Editing a minibinder against a putative transcriptional regulator from Eubacteriales

The surface covered by the binder was a patch of helices and loops on a putative Eubacteriales transcriptional regulator, possibly one domain of the full protein. Arginines and lysines lay among small, hydrophobic and acidic side chains. All structures and binding changes here came from computation, and none was measured.

Target sequence: MEKFGEFIAKIRKSRGITLRGMAERLDISPAYLSDIEKSRRNPPDLTMLERMASELNMSQDQKDTMFDLAGKDREEISPDLPDYIMGKPSARIALRKARRMDASDAFWEEVIKKLDEE

Starting binder, 71 residues: QEEEIELDELIDRLEDLLYYLPDKDPTGRRLYEKFREILDNSDEEDERAYFEALAEIASELRDYRRRRAAQ

Modelled complex:
Amino acid sequence: MEKFGEFIAKIRKSRGITLRGMAERLDISPAYLSDIEKSRRNPPDLTMLERMASELNMSQDQKDTMFDLAGKDREEISPDLPDYIMGKPSARIALRKARRMDASDAFWEEVIKKLDEE
Amino acid sequence: QEEEIELDELIDRLEDLLYYLPDKDPTGRRLYEKFREILDNSDEEDERAYFEALAEIASELRDYRRRRAAQ
């Protein structure tokens, strides 16, 4: 299973950006970035994650993967989701209903299909 | 500017090589800690000294790997 740090390092290197170059773009020390990439430090907060996505010119799929890995490494929900959920009571109601009925993966795939039609 | 490009490449290559050192091996941990100390001094103005410090890490890593292969 790929760790958050490995994912970040892979994209950084694929873009030809050096450790020090990336650290400068993010306004952090190279040692701090190295610790993140080696999984010796937890993934950073949402603000820094958004900066990483911007500086690495990530696609939406890459951003979604990055957020999911950050959440997984911290054993938390993906960090881009809490504010949306907290700001929208109907989303919490829907999630609770889906949880109580033990909604299948097939159910959620249908939800995704409906969202893609929008 | 060319020296900065070569220094950045050396740092990246050393980072990759040091990634696989066991955290619980005292020698491996010491080498990574030295590397981190060098990185923390990224605002050092003497690039030659900075490069020589990294070259020392590379030499120690080579010696460490040679000793591992001999065992």
């Amino acid at each position: 299973m790929e760790k958050f740090g490995e994912f970040i390092a892979k994209i950084r290197k694929s873009r030809g950006i050096t450790l020090r170059g990336m650290a400068e773009r993010l306004d952090i020390s190279p040692a701090y970035l190295s610790d993140i990439e080696k999984s010796r430090r937890n993934p950073p907060d949402l603000t820094m994650l958004e900066r990483m996505a911007s500086e690495l010119n990530m696609s939406q799929d890459q951003k979604d993967t990055m957020f999911d890995l950050a959440g997984k490494d911290r054993e938390e929900i993906s960090p881009d989701l809490p504010d949306y959920i907290m700001g929208k009571p109907s989303a919490r109601i829907a999630l609770r209903k889906a949880r109580r009925m033990d909604a299948s993966d097939a159910f959620w795939e249908e939800v995704i299909k409906k969202l893609d039609e929008e | 500017q060319e020296e900065e490009i070569e220094l950045d490449e050396l740092i990246d290559r050393l980072e990759d090589l040091l990634y696989y050192l066991p955290d619980k091996d005292p020698t491996g941990r010491r080498l990574y800690e030295k590397f981190r100390e060098i990185l923390d001094n990224s605002d050092e103005e003497d690039e030659r000294a900075y490069f020589e410090a990294l070259a020392e890490i590379a030499s120690e890593l080579r010696d460490y790997r040679r000793r591992r292969a001999a065992q």

Each mutant was compared with the best design so far, called the parent sequence. The starting binder could not be placed reliably on the target, so its residues had no assignable contacts.

The first mutant, D8→N/D12→Y, removed two acids from binder helix 1. Predicted affinity decreased, and with the placement still uncertain, no contact could explain why.

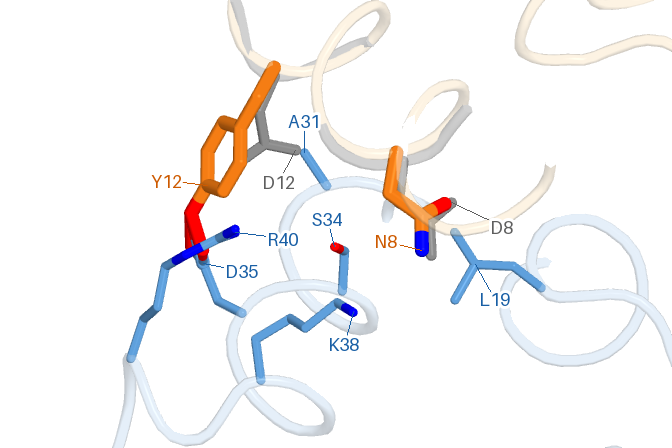
D8→N/D12→Y near target L19, S34, K38 and R40, with the old binder overlaid on the new pose, old side chains gray, new ones orange and target residues blue. Only one of the repeated predictions is pictured each time, with dashes for its possible hydrogen bonds; the text counts only contacts that most of the models share.

D16→A/D40→N/S42→D took an acid from helix 1 and moved another along helix 2. Predicted affinity was lower, again without a defined interface.

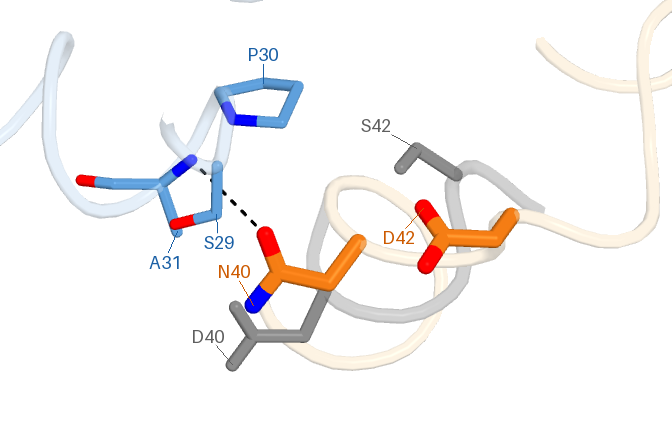
D40→N and S42→D near target S29, P30 and A31.

D12→Q/D40→S put a neutral polar residue in each of those helices. This was predicted to be harmful, and the pose stayed unresolved.

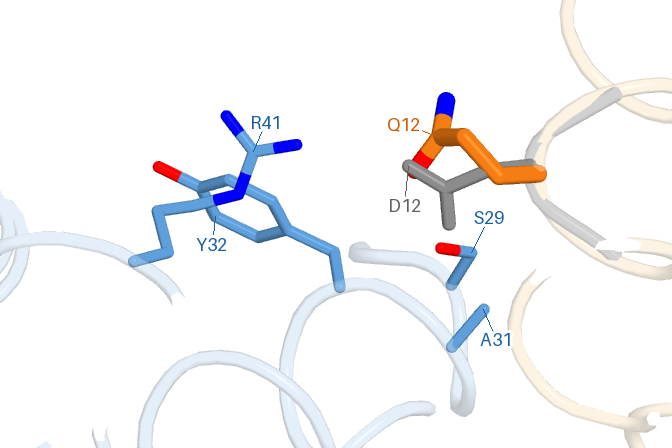
D12→Q near target A31, Y32 and R41, with the old binder overlaid on the new pose.

D8→Y/R36→E added an aromatic ring to helix 1 and reversed a charge in helix 2. Predicted affinity fell, and no reliable complex formed.

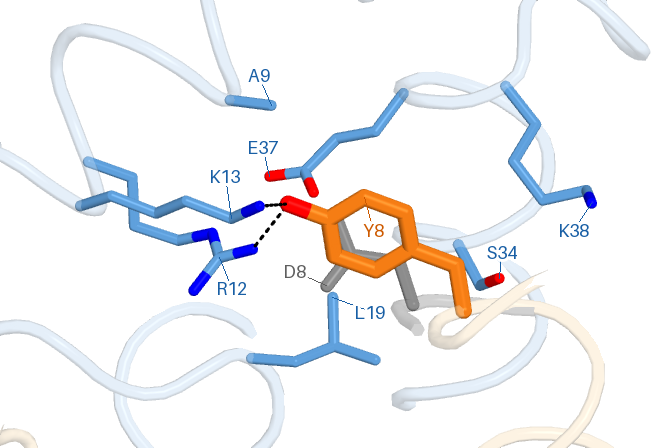
D8→Y near target R12, K13 and L19, with the old binder overlaid on the new pose.

E15→A/L39→H shortened a helix 1 side chain and made a helix 2 position more polar. Predicted affinity was lower, with no trustworthy contacts to interpret.

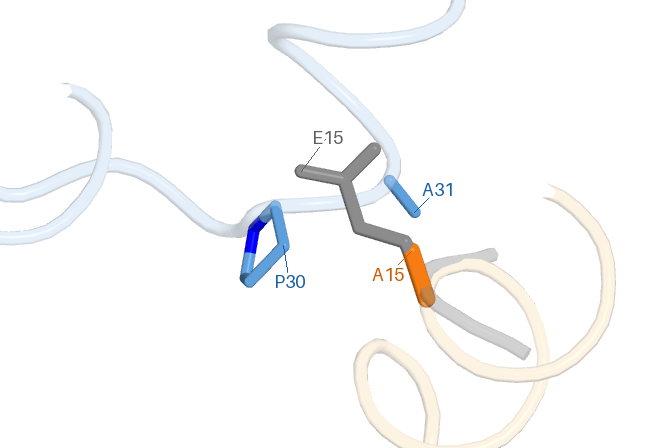
E15→A near target P30 and A31, with the old binder overlaid on the new pose.

D40→N/E45→M neutralized an acid in helix 2 and another in the following loop. Predicted affinity increased greatly, and this became the parent sequence. The binder now had a defined pose, with N40 hydrogen-bonded to the backbone of target A31 and M45 grazing target R20. Binder E4, D8, D12, E15 and D16 lined helix 1 with salt bridges to the target. D40→N had already appeared in a mutant without a defined pose, so it was not sufficient in every setting.

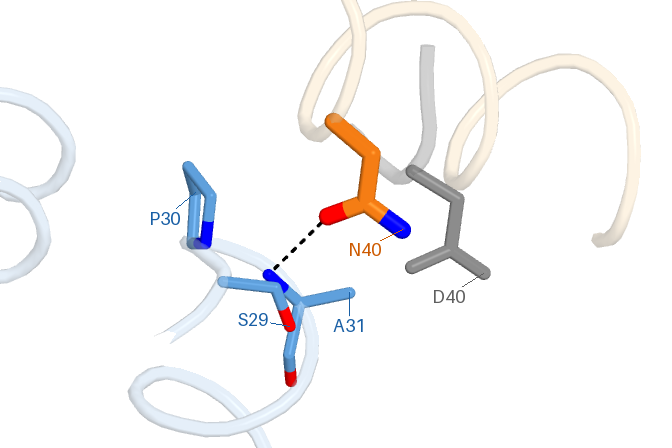
D40→N beside target S29, P30 and A31.

Next came E4→A/D8→E/D16→H in helix 1. Binder E4 had paired with target R20, D8 with R12 and D16 with K38. E4 and D8 also rested against target T18, and D8 hydrogen-bonded to the target L19 backbone. Predicted affinity dropped sharply, and the pose dissolved. Lost charge was a likely cause, and glutamate may have been too long for aspartate's backbone bond.

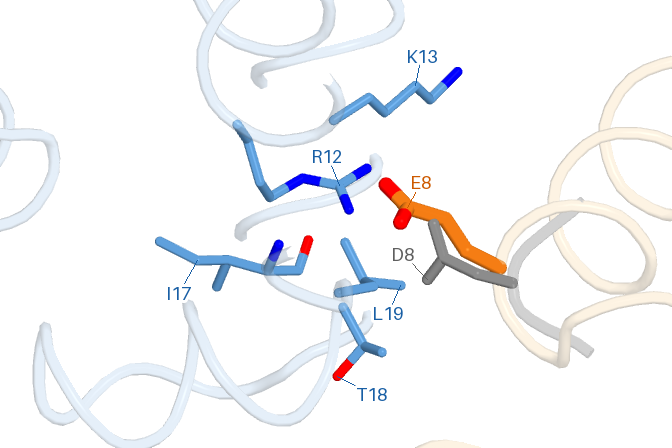
D8→E near target R12, T18 and L19, with the mutant overlaid on the parent's pose.

E4→L/D12→L/M45→L placed leucines at binder E4, M45 and D12, the last of which had bridged target K13 and K38. The combination was predicted to be very harmful, leaving no reliable pose. Leucine cannot pair with arginine or lysine as an acid does, which probably mattered.

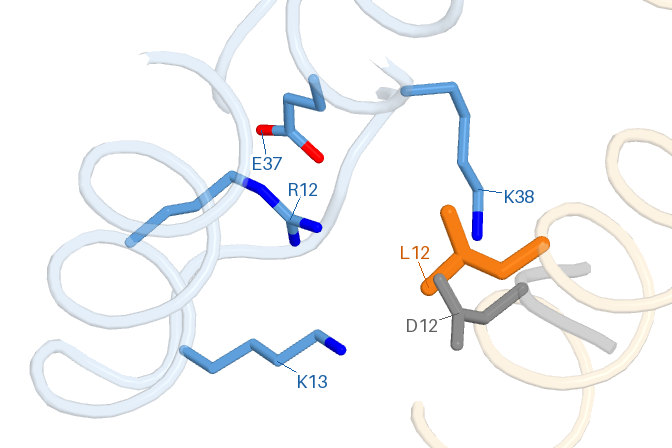
D12→L near target R12, K13 and K38.

E4→D/D16→S/L39→K altered the binder's partners for target R20 and K38, along with a leucine lightly touching target P30 and A31. Predicted affinity was much lower, and the placement became uncertain. A shorter reach, a missing acid and a lysine facing nonpolar residues could each have contributed.

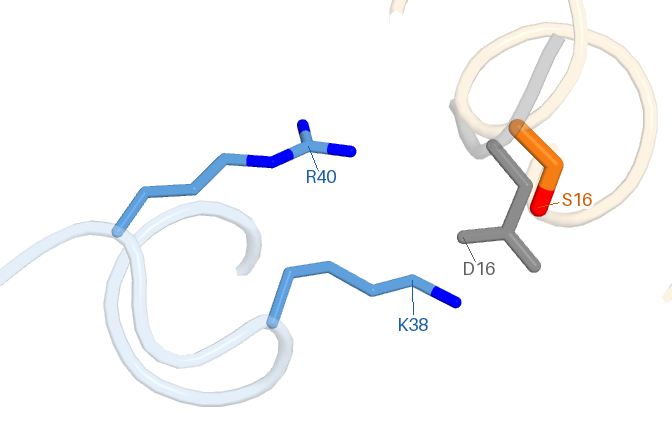
D16→S near target K38 and R40, with the mutant overlaid on the parent's pose.

E4→Q/N40→D/S42→A changed binder E4 again, N40 at target A31, and S42, which had a backbone hydrogen bond with target R20. Predicted affinity decreased, though the pose survived. Q4 only brushed target T18, D40 bonded to target S29 instead, and A42 kept the R20 bond while meeting target P30. The lost salt bridge to R20 may have outweighed the added packing.

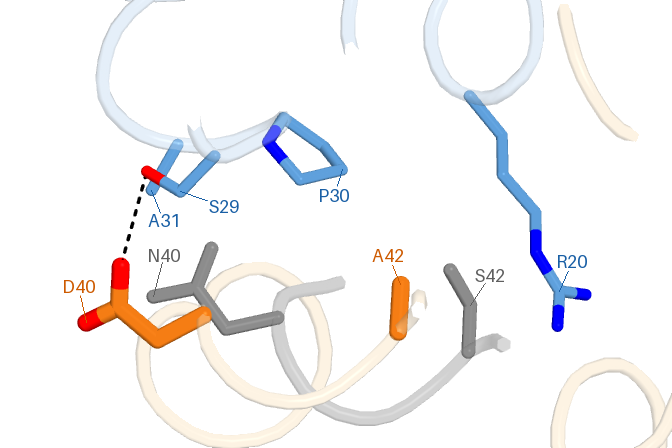
S42→A and N40→D among target R20, S29, P30 and A31.

In E15→W/Y19→Q, the binder's glutamate had hydrogen-bonded to target S34 and paired with target R40, while lying near the like-charged D35. Its tyrosine had rested on that same arginine. Predicted affinity was lower. W15 kept the S34 bond and lay against target K38 and R40, but Q19 made no lasting contact and binder D16 lost its bridge to K38. Tryptophan's bulk apparently did not make up for these losses.

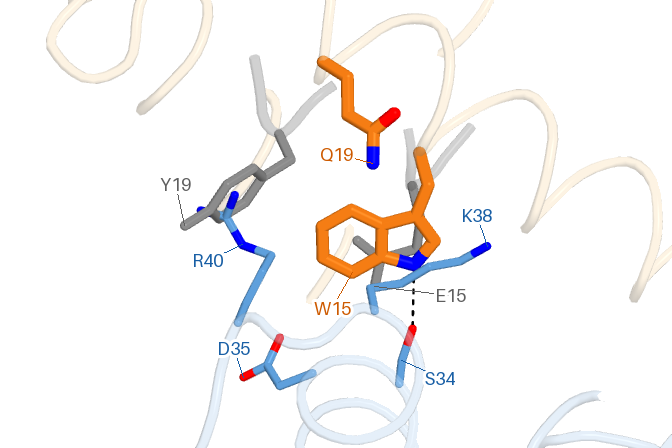
E15→W/Y19→Q beside target S34, D35, K38 and R40.

D12→Y/E15→D/N40→Y replaced the binder's partner for target K13 and K38, shortened the acid at target R40, and enlarged the residue at target A31. Predicted affinity decreased steeply, with no defined pose remaining. The tyrosines may have been too bulky, and one removed a charge between lysines.

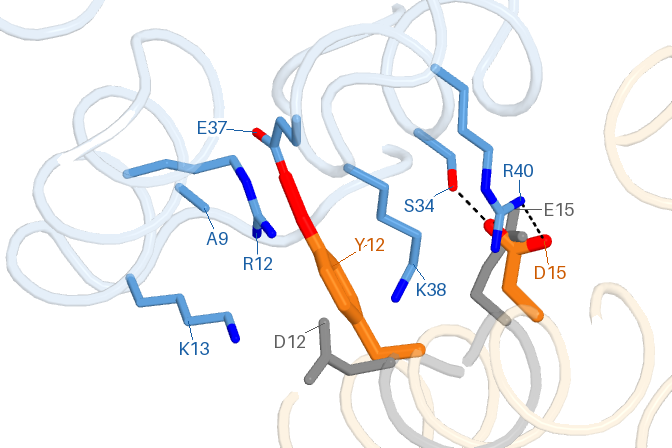
E15→D and D12→Y near target K13, S34, K38 and R40.

D8→S/Y19→F removed the acid that engaged target R12 and L19 and trimmed the hydroxyl from the ring on target R40. It was predicted to be strongly harmful, and the pose was lost. Phenylalanine preserves the ring, so the missing carboxylate was the likelier cause.

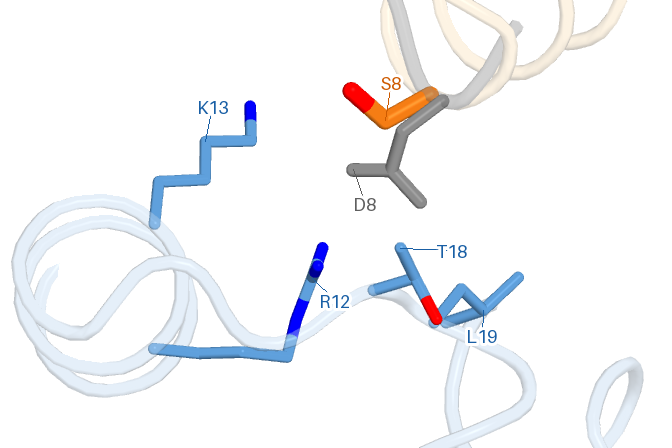
D8→S near target R12, T18 and L19, with the mutant overlaid on the parent's pose.

E3→L/E47→D changed a helix 1 residue without steady target contacts and a helix 3 acid that just grazed target R20. Predicted affinity increased, and both edits entered the parent sequence. L3 stayed off the interface, whereas D47 formed a salt bridge with R20, suggesting that the shorter acid was better placed. Binder I11, E15 and L39 also gained packing against target L19, K38 and A31, respectively.

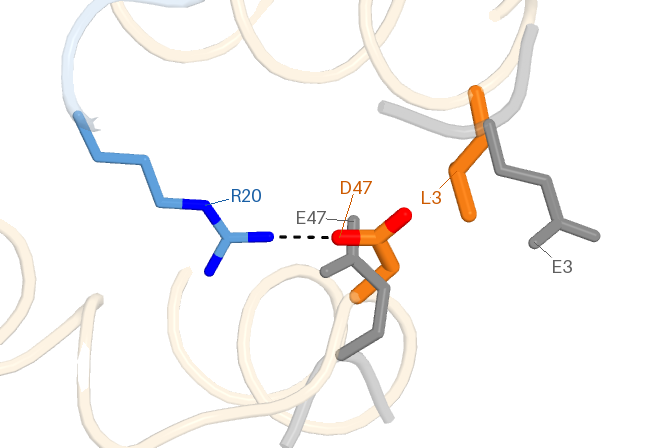
E3→L/E47→D, with target R20 shown.

E15→A/R36→H removed the binder glutamate at target S34, K38 and R40, and a helix 2 arginine that lay on target A31 and paired with D35. Predicted affinity was about unchanged, and the parent sequence was retained. A15 still met K38, H36 hydrogen-bonded to D35, and binder D23 picked up a salt bridge to R40. New contacts seemed to offset the lost ones.

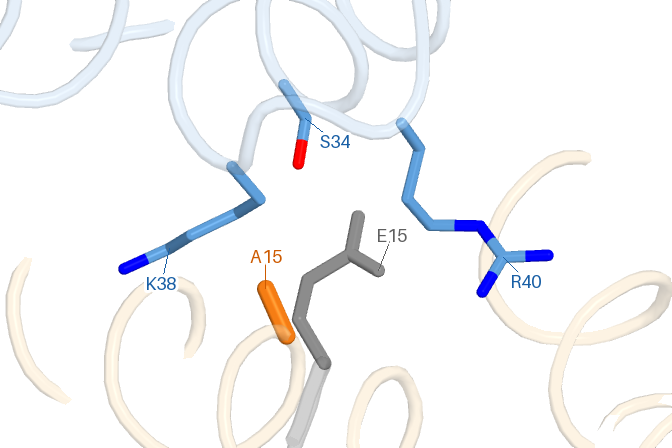
E15→A beside target S34, K38 and R40.

D8→W/R36→F put aromatic rings in place of the binder's partners for target R12 and D35. Predicted affinity was far lower, and no dependable pose remained. Neither ring could form a salt bridge, and since histidine had been tolerated at binder position 36, suspicion fell mainly on D8→W.

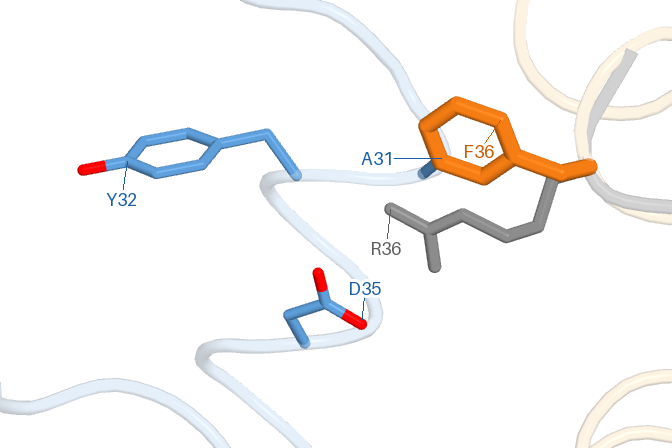
R36→F near target A31, Y32 and D35, with the mutant overlaid on the parent's pose.

E15→A/Y19→F/D43→L revisited the binder glutamate and tyrosine at target R40 and replaced a helix 2 aspartate with no steady contact. The set was predicted to be helpful and became the parent sequence. A15 kept the K38 packing and the backbone bond with R40, without a charge near target D35, and F19 still lay on R40. L43 packed against target R20 and E24, while binder L39 reached target L19. Leucine probably suited the nonpolar stems of those charged side chains, though its effect was not isolated.

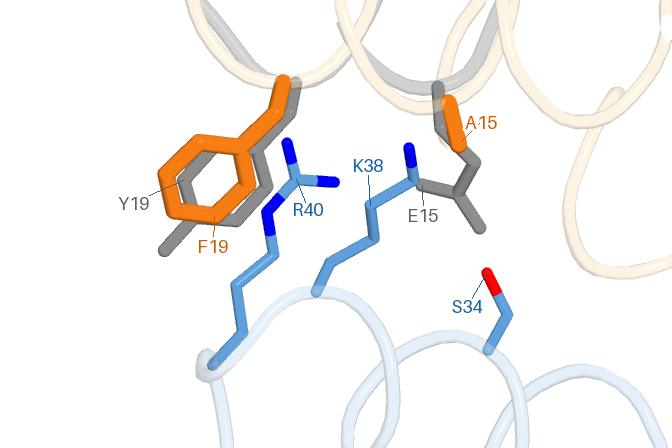
E15→A and Y19→F beside target S34, K38 and R40.

A15→E/D16→Q/R36→K changed the binder's alanine at target K38, the aspartate bridging target K38 and R40, and the arginine paired with target D35. Predicted affinity decreased. E15 regained its polar contacts and its unfavorable proximity to D35, and K36 kept the salt bridge but lay near target R40. Q16 made no steady contact, so losing that acid was a plausible cause.

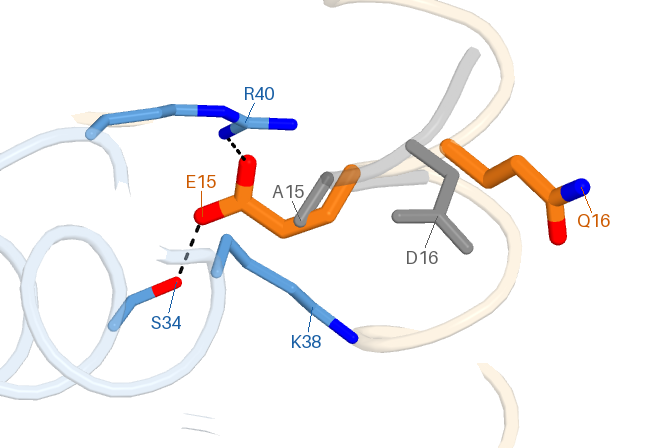
A15→E and D16→Q beside target S34, K38 and R40.

The best design carried E3→L/E15→A/Y19→F/D40→N/D43→L/E45→M/E47→D. It had a well-defined modelled interface and much higher predicted affinity than the start.

Final binder: QELEIELDELIDRLADLLFYLPDKDPTGRRLYEKFREILNNSLEMDDRAYFEALAEIASELRDYRRRRAAQ

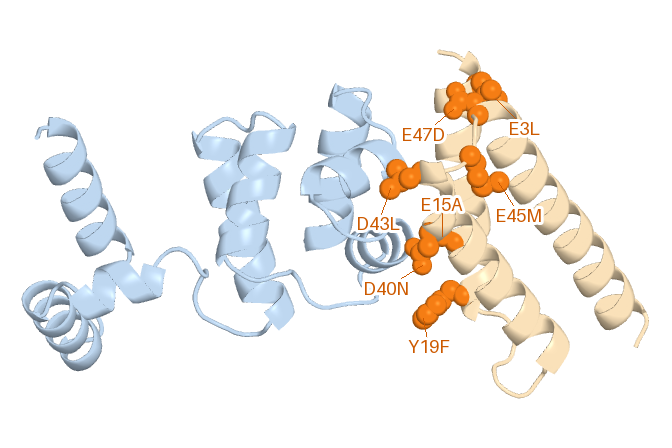
The final complex, with the target pale blue, the binder pale orange and side chains that differ from the start as orange spheres.

For this target, the predictions favored a row of acids on binder helix 1: D8 for target R12 and the L19 backbone, D12 for K13 and K38, and D16 for K38 and R40. They also favored keeping binder E4 by target T18, alanine at binder position 15 and an aromatic ring at 19 against target R40. On helix 2, they favored a polar partner for target D35 at position 36, leucines at 39 and 43 for packing, and asparagine at 40 for the target A31 backbone. Target R20 was surrounded by binder S42, L43, M45 and Y50, with D47 supplying a complementary charge.

The predictions argued against replacing binder E4, D8, D12 or D16 with neutral, bulky or even other acidic residues. Every mutant that altered one had lower predicted affinity, although each carried other edits too.